How a nanobody meets the SecDF P1 head subdomain, one mutation at a time

The surface covered by this binder is a sheet edge with two characters. Part of it is greasy, built from aromatic and aliphatic side chains, and part is polar, with an exposed acid and a loop rich in backbone hydrogen-bonding groups. It belongs to the SecDF P1 head subdomain domain-containing protein from Rhodobacterales, and the binder is a nanobody (VHH). Every structure and every binding effect described here was computed; none was measured.

Target sequence: MTIRAALFTLLWSTTALANEAATVLFVSGPSRQLNFAQGDVLELHLSESGGQAEVFVRLGEPARDALADLTRLSVGQVIDIGFCDHIFTSPVVHASIDSGTFVITGTTVQRAEALRALWHGRTGCDELAPEIFELEAR

Starting nanobody: QVQLVESGGGLVQAGGSLRLSCVVSGSILNADLMGWYRQAPGKQRELVAAITNFGGTFYVDSVKGRFTISKDNAKKTVYLQMNSLKPEDTADYFCNLLIFGGGALDVWGQGTQVTVSS

A model of the two together, with the target as the first chain:
């Protein structure tokens, strides 16, 4: 239900919900999940080799500090990194990640391009073809 | 265990050049990302340049066109060639290595000071 503030006088449009920043990437640890929106990601760049892609990610504040805190609390445990409810990778954390930068490896060019389009606001998770996520299912 | 040893810092006049080196030692790991960061007094450590396993390079705007990151996998070394140095480049420079595919590990070197005099 949306509050239509007083549209004329009292109702507000549903655009307040539409203004909520969409998650571009999530990082999920044992106790919490971080959701990084477009504004949290300062750089997102693709490199490809041999049909595989790398995605370089640089986070701004406060996302950089949030990742450092999550990884510090998750040392010795698995974290999941993904987008649109699909996991890219699930590394075991050996130490806090303080740099605010990381690279997603071992993915397809199609998934990497979808993530970049999501980051640029050119698509949404519900607009992506499910086939880009189904590689391991085959 | 992975260790990073930086070298090549020092005092240089504005307009000059320095080449920083970072040698990776310890267990054999393929870094997914290596980078150079810098920290001036009273400021947060910030990215300068980074290089990926596929050789993609990234630079912050303030150094683009002046600095070049490169690596030599045979020597397990990453370099930062710094040309046209300015006083505002004065900082401690830190090498960083990220391994992600074999477990999330973010390793820092001890740093090397670069001082650019006007």
């Amino acid at each position: 239900m949306t509050i239509r503030a007083a549209l004329f006088t009292l109702l507000w449009s549903t655009t307040a919900l539409a203004n909520e920043a969409a998650t571009v990437l999530f990082v999920s640890g044992p106790s919490r999940q971080l959701n990084f929106a477009q504004g949290d990601v300062l750089e997102l760049h693709l490199s490809e080799s041999g049909g595989q892609a790398e995605v370089f990610v640089r986070l701004g504040e406060p996302a950089r500090d949030a990742l450092a805190d999550l990884t510090r609390l998750s040392v010795g445990q698995v974290i999941d990194i993904g987008f649109c409810d699909h996991i890219f990778t699930s590394p075991v954390v050996h130490a806090s990640i303080d740099s605010g930068t990381f690279v997603i490896t071992g993915t397809t060019v199609q998934r990497a391009e979808a993530l970049r389009a999501l980051w640029h606001g050119r698509t949404g998770c519900d607009e992506l073809a499910p086939e880009i996520f189904e590689l391991e299912a085959r | 265990q992975v260790q990073l040893v930086e070298s090549g810092g020092g005092l240089v006049q504005a307009g000059g050049s320095l080449r920083l080196s970072c040698v990776v030692s310890g267990s054999i790991l393929n870094a997914d990302l290596m980078g150079w960061y810098r920290q001036a007094p009273g400021k947060q450590r910030e990215l300068v340049a980074a290089i990926t396993n596929f050789g993609g390079t990234f630079y912050v705007d303030s150094v683009k066109g002046r600095f070049t990151i490169s690596k030599d996998n045979a020597k397990k070394t990453v370099y930062l060639q710094m040309n046209s140095l300015k006083p505002e480049d004065t900082a401690d420079y830190f090498c960083n290595l990220l391994i992600f595919g074999g477990g999330a590990l973010d390793v820092w070197g001890q740093g090397t000071q670069v001082t650019v005099s006007s």

Residues are numbered sequentially along each chain as shown, not by an antibody scheme. In the starting model, Phe54 of the binder's CDR2 lay across the target's Ser47 to Ser49 and Gln52 to Glu54. Leu33, Leu98 and Phe100 of the binder covered the target's greasy patch around Phe56, Ile97 and Phe102. Ala104 and Asp106, in CDR3, ran along the target loop from Pro91 to Ser99. This design was the first baseline, and each step below changed one residue of the current baseline.

Computed N53R against the baseline came out flat for binding, or nearly so. Asn53 sits in CDR2, where its backbone made a hydrogen bond to the target's Glu54. Arg53 kept that bond. A likely reason for the small effect is that the contact belonged to the backbone, which the mutation left in place. The baseline stayed as it was.

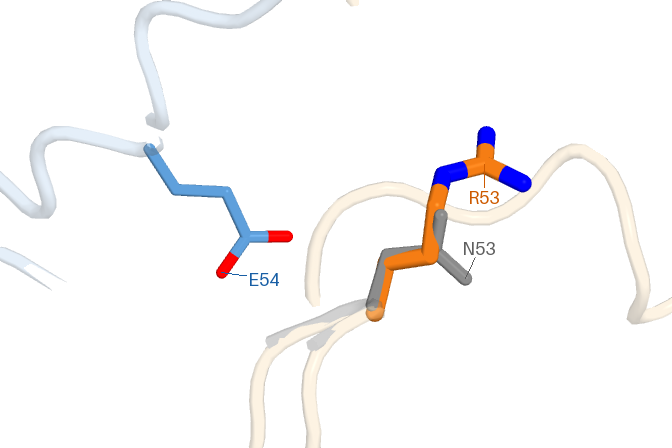
N53R beside target Glu54, with the old side chain in gray, the new one in orange and the target in blue. Throughout, dashed lines are the polar contacts of just the one model drawn; the text counts only contacts that most of the models share.

Relative to the baseline, F58I did not noticeably alter the predicted association with the target. Phe58, also in CDR2, packed on the target's His45 and Phe56, and Ile58 did the same. Some neighboring contacts were lost, including those of the binder's Leu33 with Thr101 and Phe102. Isoleucine is smaller but still greasy, which may be enough here. The baseline was unchanged.

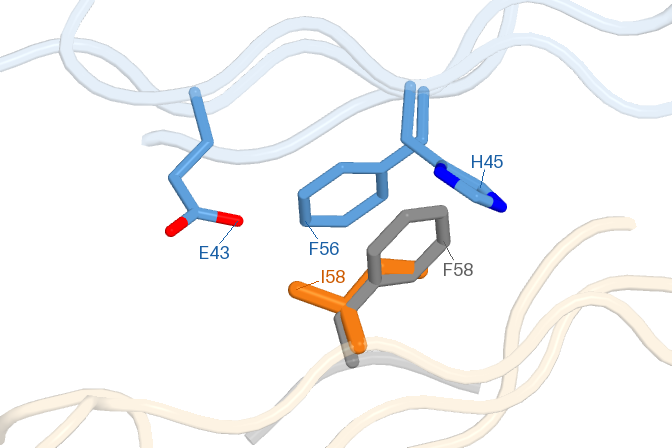
F58I near target residues Glu43, His45 and Phe56.

The T52R variant was predicted to lose a great deal of affinity for the target. Thr52 of CDR2 had a hydrogen bond to the target's Glu54. For Arg52 the model gave no placement that could be trusted, so the contacts cannot explain the loss. It is still instructive, because a positive charge near a glutamate might have looked attractive on paper. The mutation was not kept.

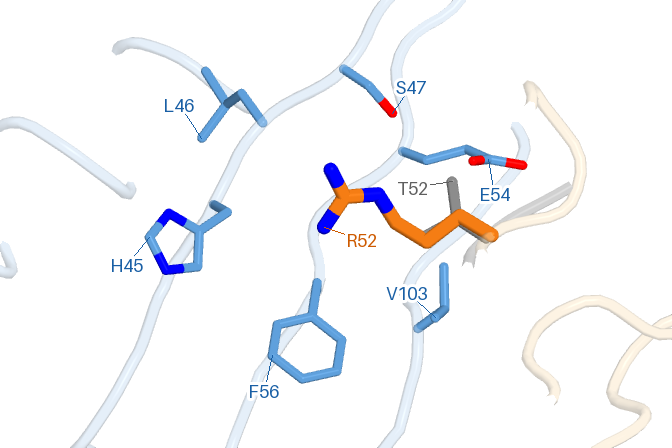
T52R in the region of target residues His45, Leu46, Ser47, Glu54, Phe56 and Val103.

D32I left predicted binding to the target about unchanged. Asp32, in CDR1, packed on the target's Val103 and Thr105, and Ile32 packed on the same two. Elsewhere, the backbone of the binder's Gly102 gained a hydrogen bond to His94, while Phe100 lost contact with Ile81, Thr89 and Phe102. These gains and losses may have offset each other. The baseline stayed in place.

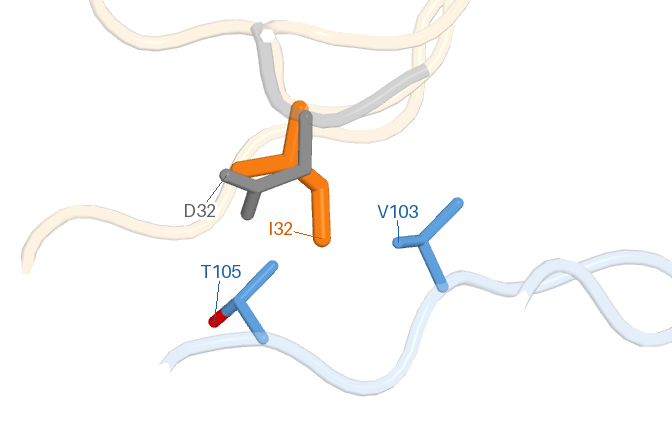
D32I facing target residues Val103 and Thr105.

Computed F58L against the baseline was strongly negative for binding. Leu58 still packed on the target's His45 and Phe56, as Phe58 had. Nearby, Leu33 lost its contact with Phe102 and Ala50 lost its contact with Phe56. Since F58I lost similar contacts at little predicted cost, the contacts do not account for so large a drop. Phe58 was retained.

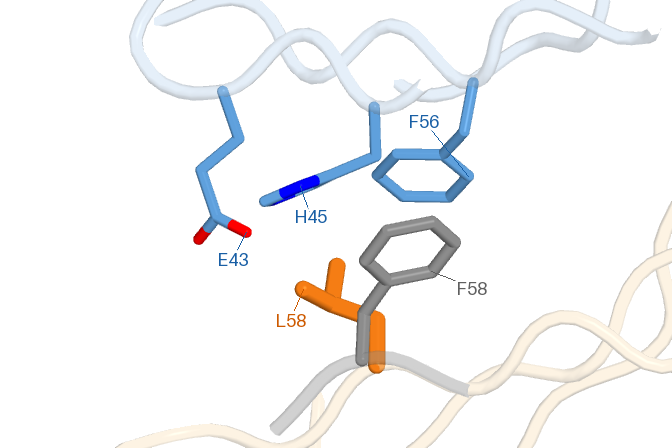
F58L near target residues Glu43, His45 and Phe56.

Relative to the baseline, L98Y weakened the predicted association with the target. Leu98 lies in CDR3 and packed on the target's Ile97 and Phe102. Tyr98 touched both as well, but the neighboring Phe100 lost its own contact with Phe102. The larger ring may have crowded its neighbor in this greasy patch. Leu98 remained in the baseline.

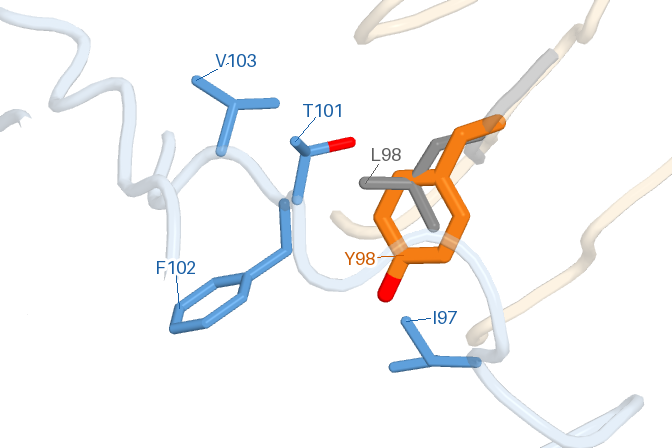
L98Y near target residues Ile97, Thr101, Phe102 and Val103.

The A104R variant was predicted to lose much of its affinity for the target. Ala104 sits in CDR3, close against the target's Pro91 and Val93, and its backbone paired with the backbones of Val92 and His94. Arg104 lost all of this and kept only a slight contact with Ala95. Leu33 also came away from Thr101 and Phe102. A long, charged side chain was probably too bulky where a methyl group had fitted closely. The baseline did not move.

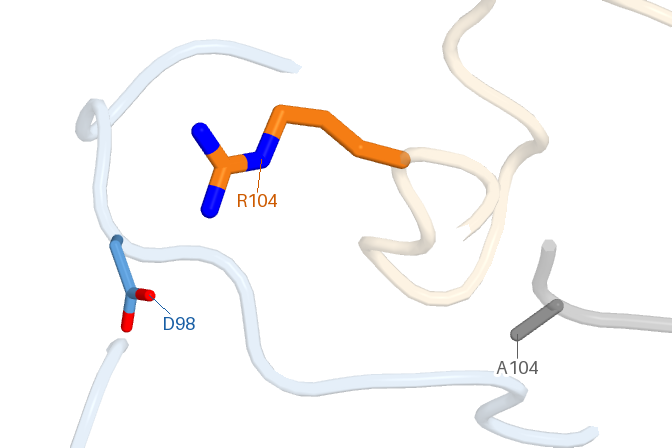
A104R near target Asp98, with the old binder laid onto the new pose.

L98V strengthened predicted binding to the target. Val98 kept the packing on the target's Phe102 but gave up the contact with Ile97, and two contacts elsewhere disappeared: the backbone hydrogen bond from Arg45 to Arg64, and Phe100 against Thr89. The contact list therefore shrank while the prediction improved, and it does not explain the gain. One possibility is that a smaller greasy side chain fits this spot better. L98V was carried forward into the new baseline.

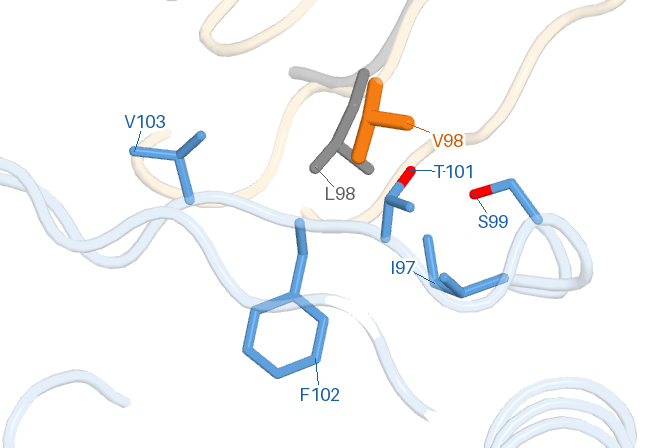
L98V near target residues Ile97, Ser99, Thr101, Phe102 and Val103.

Computed D32H against the baseline was strongly negative for binding. In this baseline, Asp32 of CDR1 packed on the target's Thr105, and His32 did so too. Phe100 even gained a contact with Ile79. Nothing in the contacts shows why the prediction fell so far. Asp32 was kept.

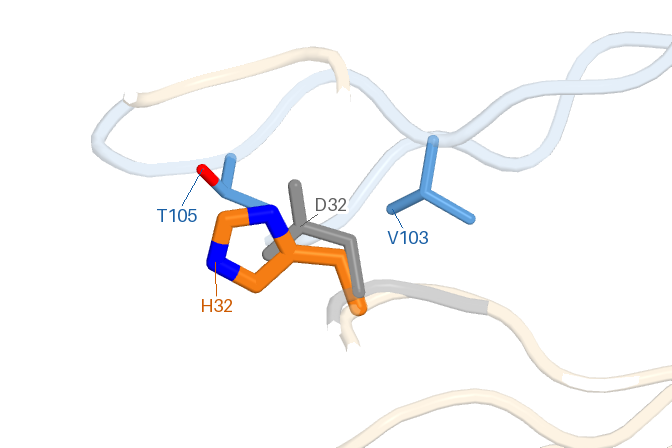
D32H facing target residues Val103 and Thr105.

Relative to the baseline, V98K greatly weakened the predicted association with the target. Val98 had packed on Phe102, whereas Lys98 made only glancing contact with Ser99 and Thr101. Tyr37 gained a hydrogen bond to Ser99, but Leu33 lost Thr101 and Phe102, and Leu47 lost Arg58. Lysine carries a charge that is costly to bury, a plausible reason for its poor showing beside a phenylalanine. Val98 stayed.

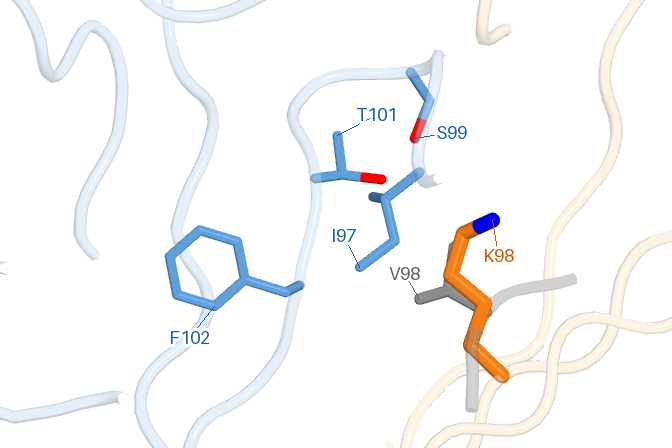
V98K near target residues Ile97, Ser99, Thr101 and Phe102.

The F58Y variant was predicted to keep roughly the affinity of the baseline. Phe58 now packed on the target's Glu43, His45 and Phe56. Tyr58 held the last two but lost Glu43, and the backbone hydrogen bond from Asn53 to Glu54 disappeared. Tyrosine preserves the aromatic ring, which may be why the change mattered so little. The baseline kept Phe58.

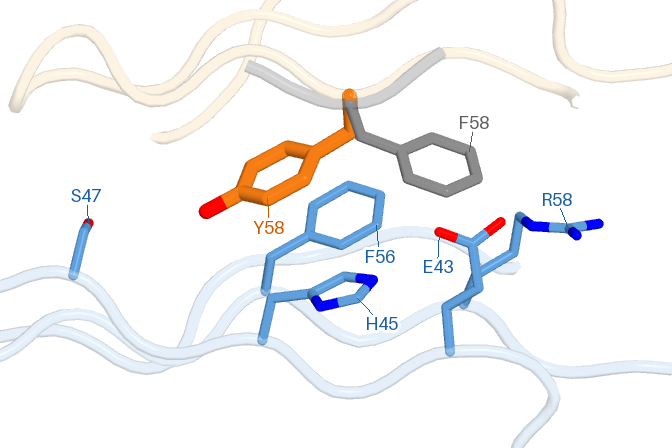
F58Y near target residues Glu43, His45, Ser47, Phe56 and Arg58.

F100L strengthened predicted binding to the target. Phe100, in CDR3, packed on the target's Ile81 and Phe102. Leu100 kept both and added Thr89, although the binder's Leu105 lost its contact with His94. A smaller, more flexible greasy side chain may settle better among these residues. F100L joined L98V in the baseline.

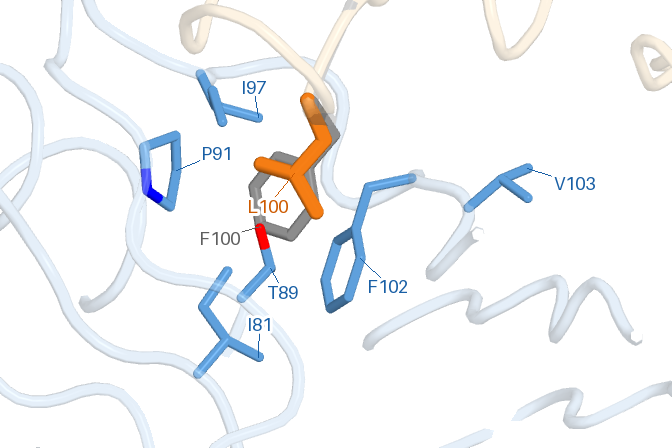
F100L near target residues Ile81, Thr89, Pro91, Ile97, Phe102 and Val103.

Computed T52G against the baseline was negative for binding. Thr52 again had its hydrogen bond to the target's Glu54, and Gly52 was left with only a faint contact there. Glycine has no side chain to offer a hydrogen bond, which probably accounts for at least part of the loss. Thr52 was retained.

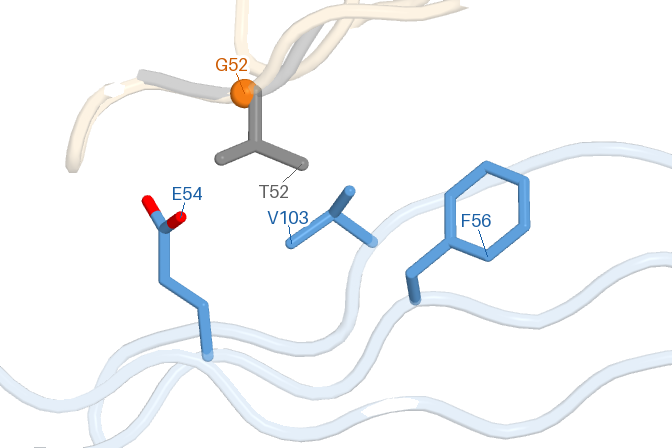
T52G near target residues Glu54, Phe56 and Val103.

Relative to the baseline, N53R did not appreciably alter the predicted association with the target. This was the earlier mutation tried again, now alongside Val98 and Leu100. Asn53 made only light contact with Glu54 in this model, while the backbone of Arg53 formed a hydrogen bond to it. As before, no contact from the arginine's charged end was modelled, which fits the small effect. The baseline kept Asn53.

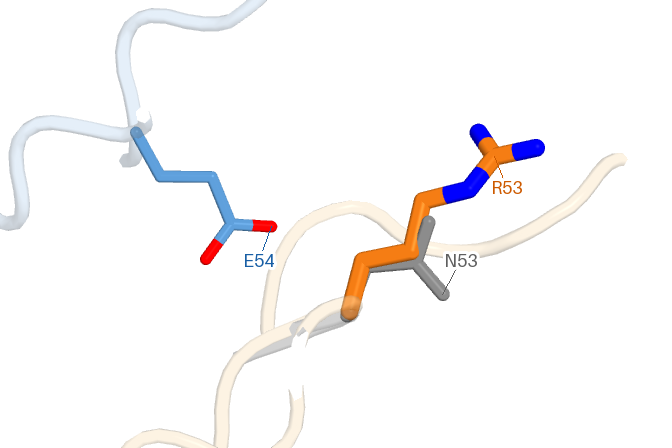
N53R beside target Glu54, in the baseline carrying Val98 and Leu100.

The L33F variant was predicted to lose much of its affinity for the target. Leu33 of CDR1 packed on the target's Phe56, Thr101, Phe102 and Val103. Phe33 kept three of these but lost Phe102, and Leu100 lost Thr89. The bulkier ring may not fit the space that leucine filled. Leu33 stayed.

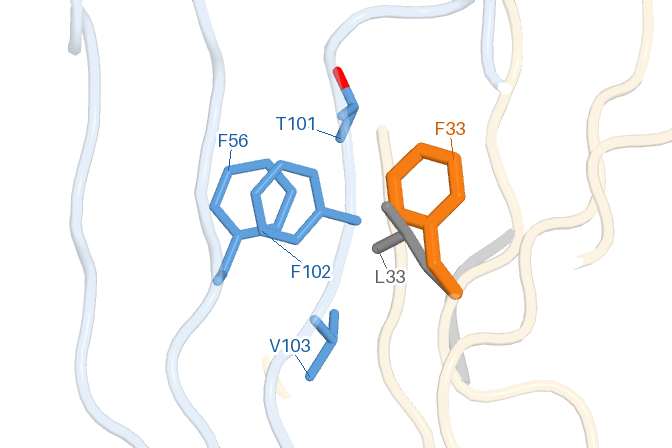
L33F near target residues Phe56, Thr101, Phe102 and Val103.

D32N sharply weakened predicted binding to the target. Asp32 touched Val103 and Thr105 only lightly, and Asn32 packed on Thr105. Leu105 regained His94, but Trp108 lost a hydrogen bond to Asp98. Asparagine is close to aspartate in size but uncharged, so the charge might seem to be the key. Yet D32I, also uncharged, had cost little in the earlier baseline, and the cause remains unclear. Asp32 was kept.

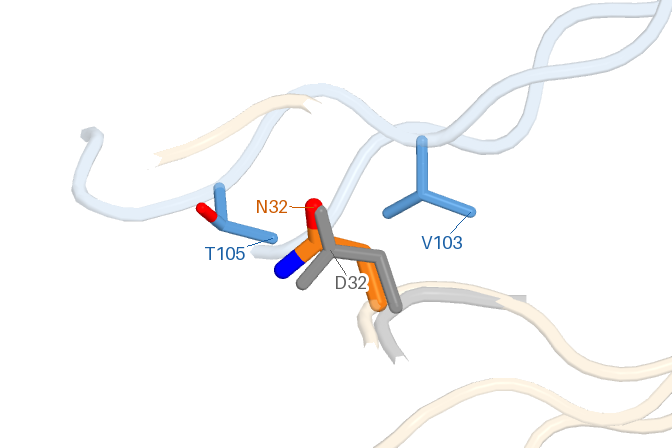
D32N facing target residues Val103 and Thr105.

Computed D106E against the baseline was positive for binding. Asp106, in CDR3, packed on the target's Ile97, and its side chain made hydrogen bonds to the backbones of Asp98 and Ser99 and to the Ser99 side chain. Glu106 kept all of these and added packing on Ser99. Leu105 gained His94, while Tyr37 and Trp108 each lost a hydrogen bond. The longer acid may simply reach the loop more fully, even though it remains near the like charge of Asp98. D106E entered the baseline.

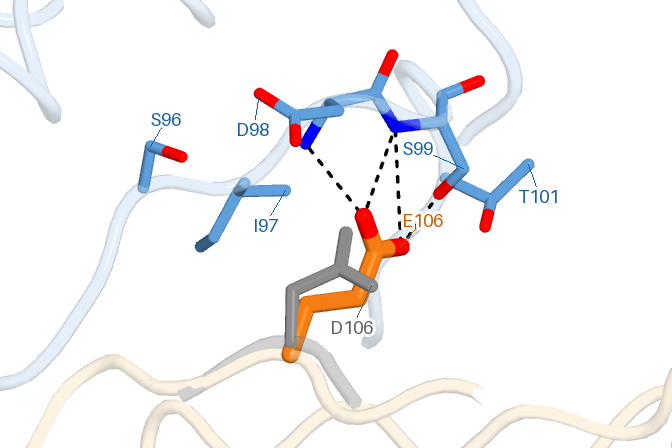
D106E near target residues Ser96, Ile97, Asp98, Ser99 and Thr101.

The best design overall was therefore the starting nanobody with L98V/F100L/D106E, predicted to bind far better than the start.

Final design: QVQLVESGGGLVQAGGSLRLSCVVSGSILNADLMGWYRQAPGKQRELVAAITNFGGTFYVDSVKGRFTISKDNAKKTVYLQMNSLKPEDTADYFCNLVILGGGALEVWGQGTQVTVSS

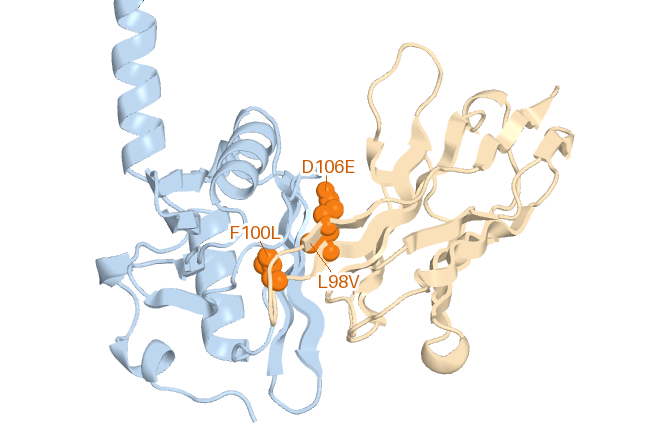
The whole final complex, with the target in pale blue, the binder in pale orange and the changed side chains as orange spheres.

Taken together, the predictions favor a binder that matches each part of this surface with its own chemistry. Against the greasy patch around Phe56, Ile81 and Phe102, they favor compact aliphatic side chains: leucine at 33, valine at 98 and leucine at 100. Aromatic rings did worse at all three positions, and lysine at 98 did much worse. Position 58 is different: phenylalanine, tyrosine and isoleucine were about equal, but leucine was poor for reasons the contacts do not show.

Along the loop from Pro91 to Ser99, the predictions favor a small residue at 104, where arginine was very costly, and an acid at 106, with glutamate ahead of aspartate. Near Glu54, threonine at 52 is worth keeping, since both glycine and arginine lost ground, while position 53 tolerates change because its contact comes from the backbone. Aspartate at 32 is the safest choice: histidine and asparagine were much worse, and isoleucine was tolerated only in the starting background. Phe54 covers much of the polar strand region but was never varied, so its importance is inferred from contacts alone.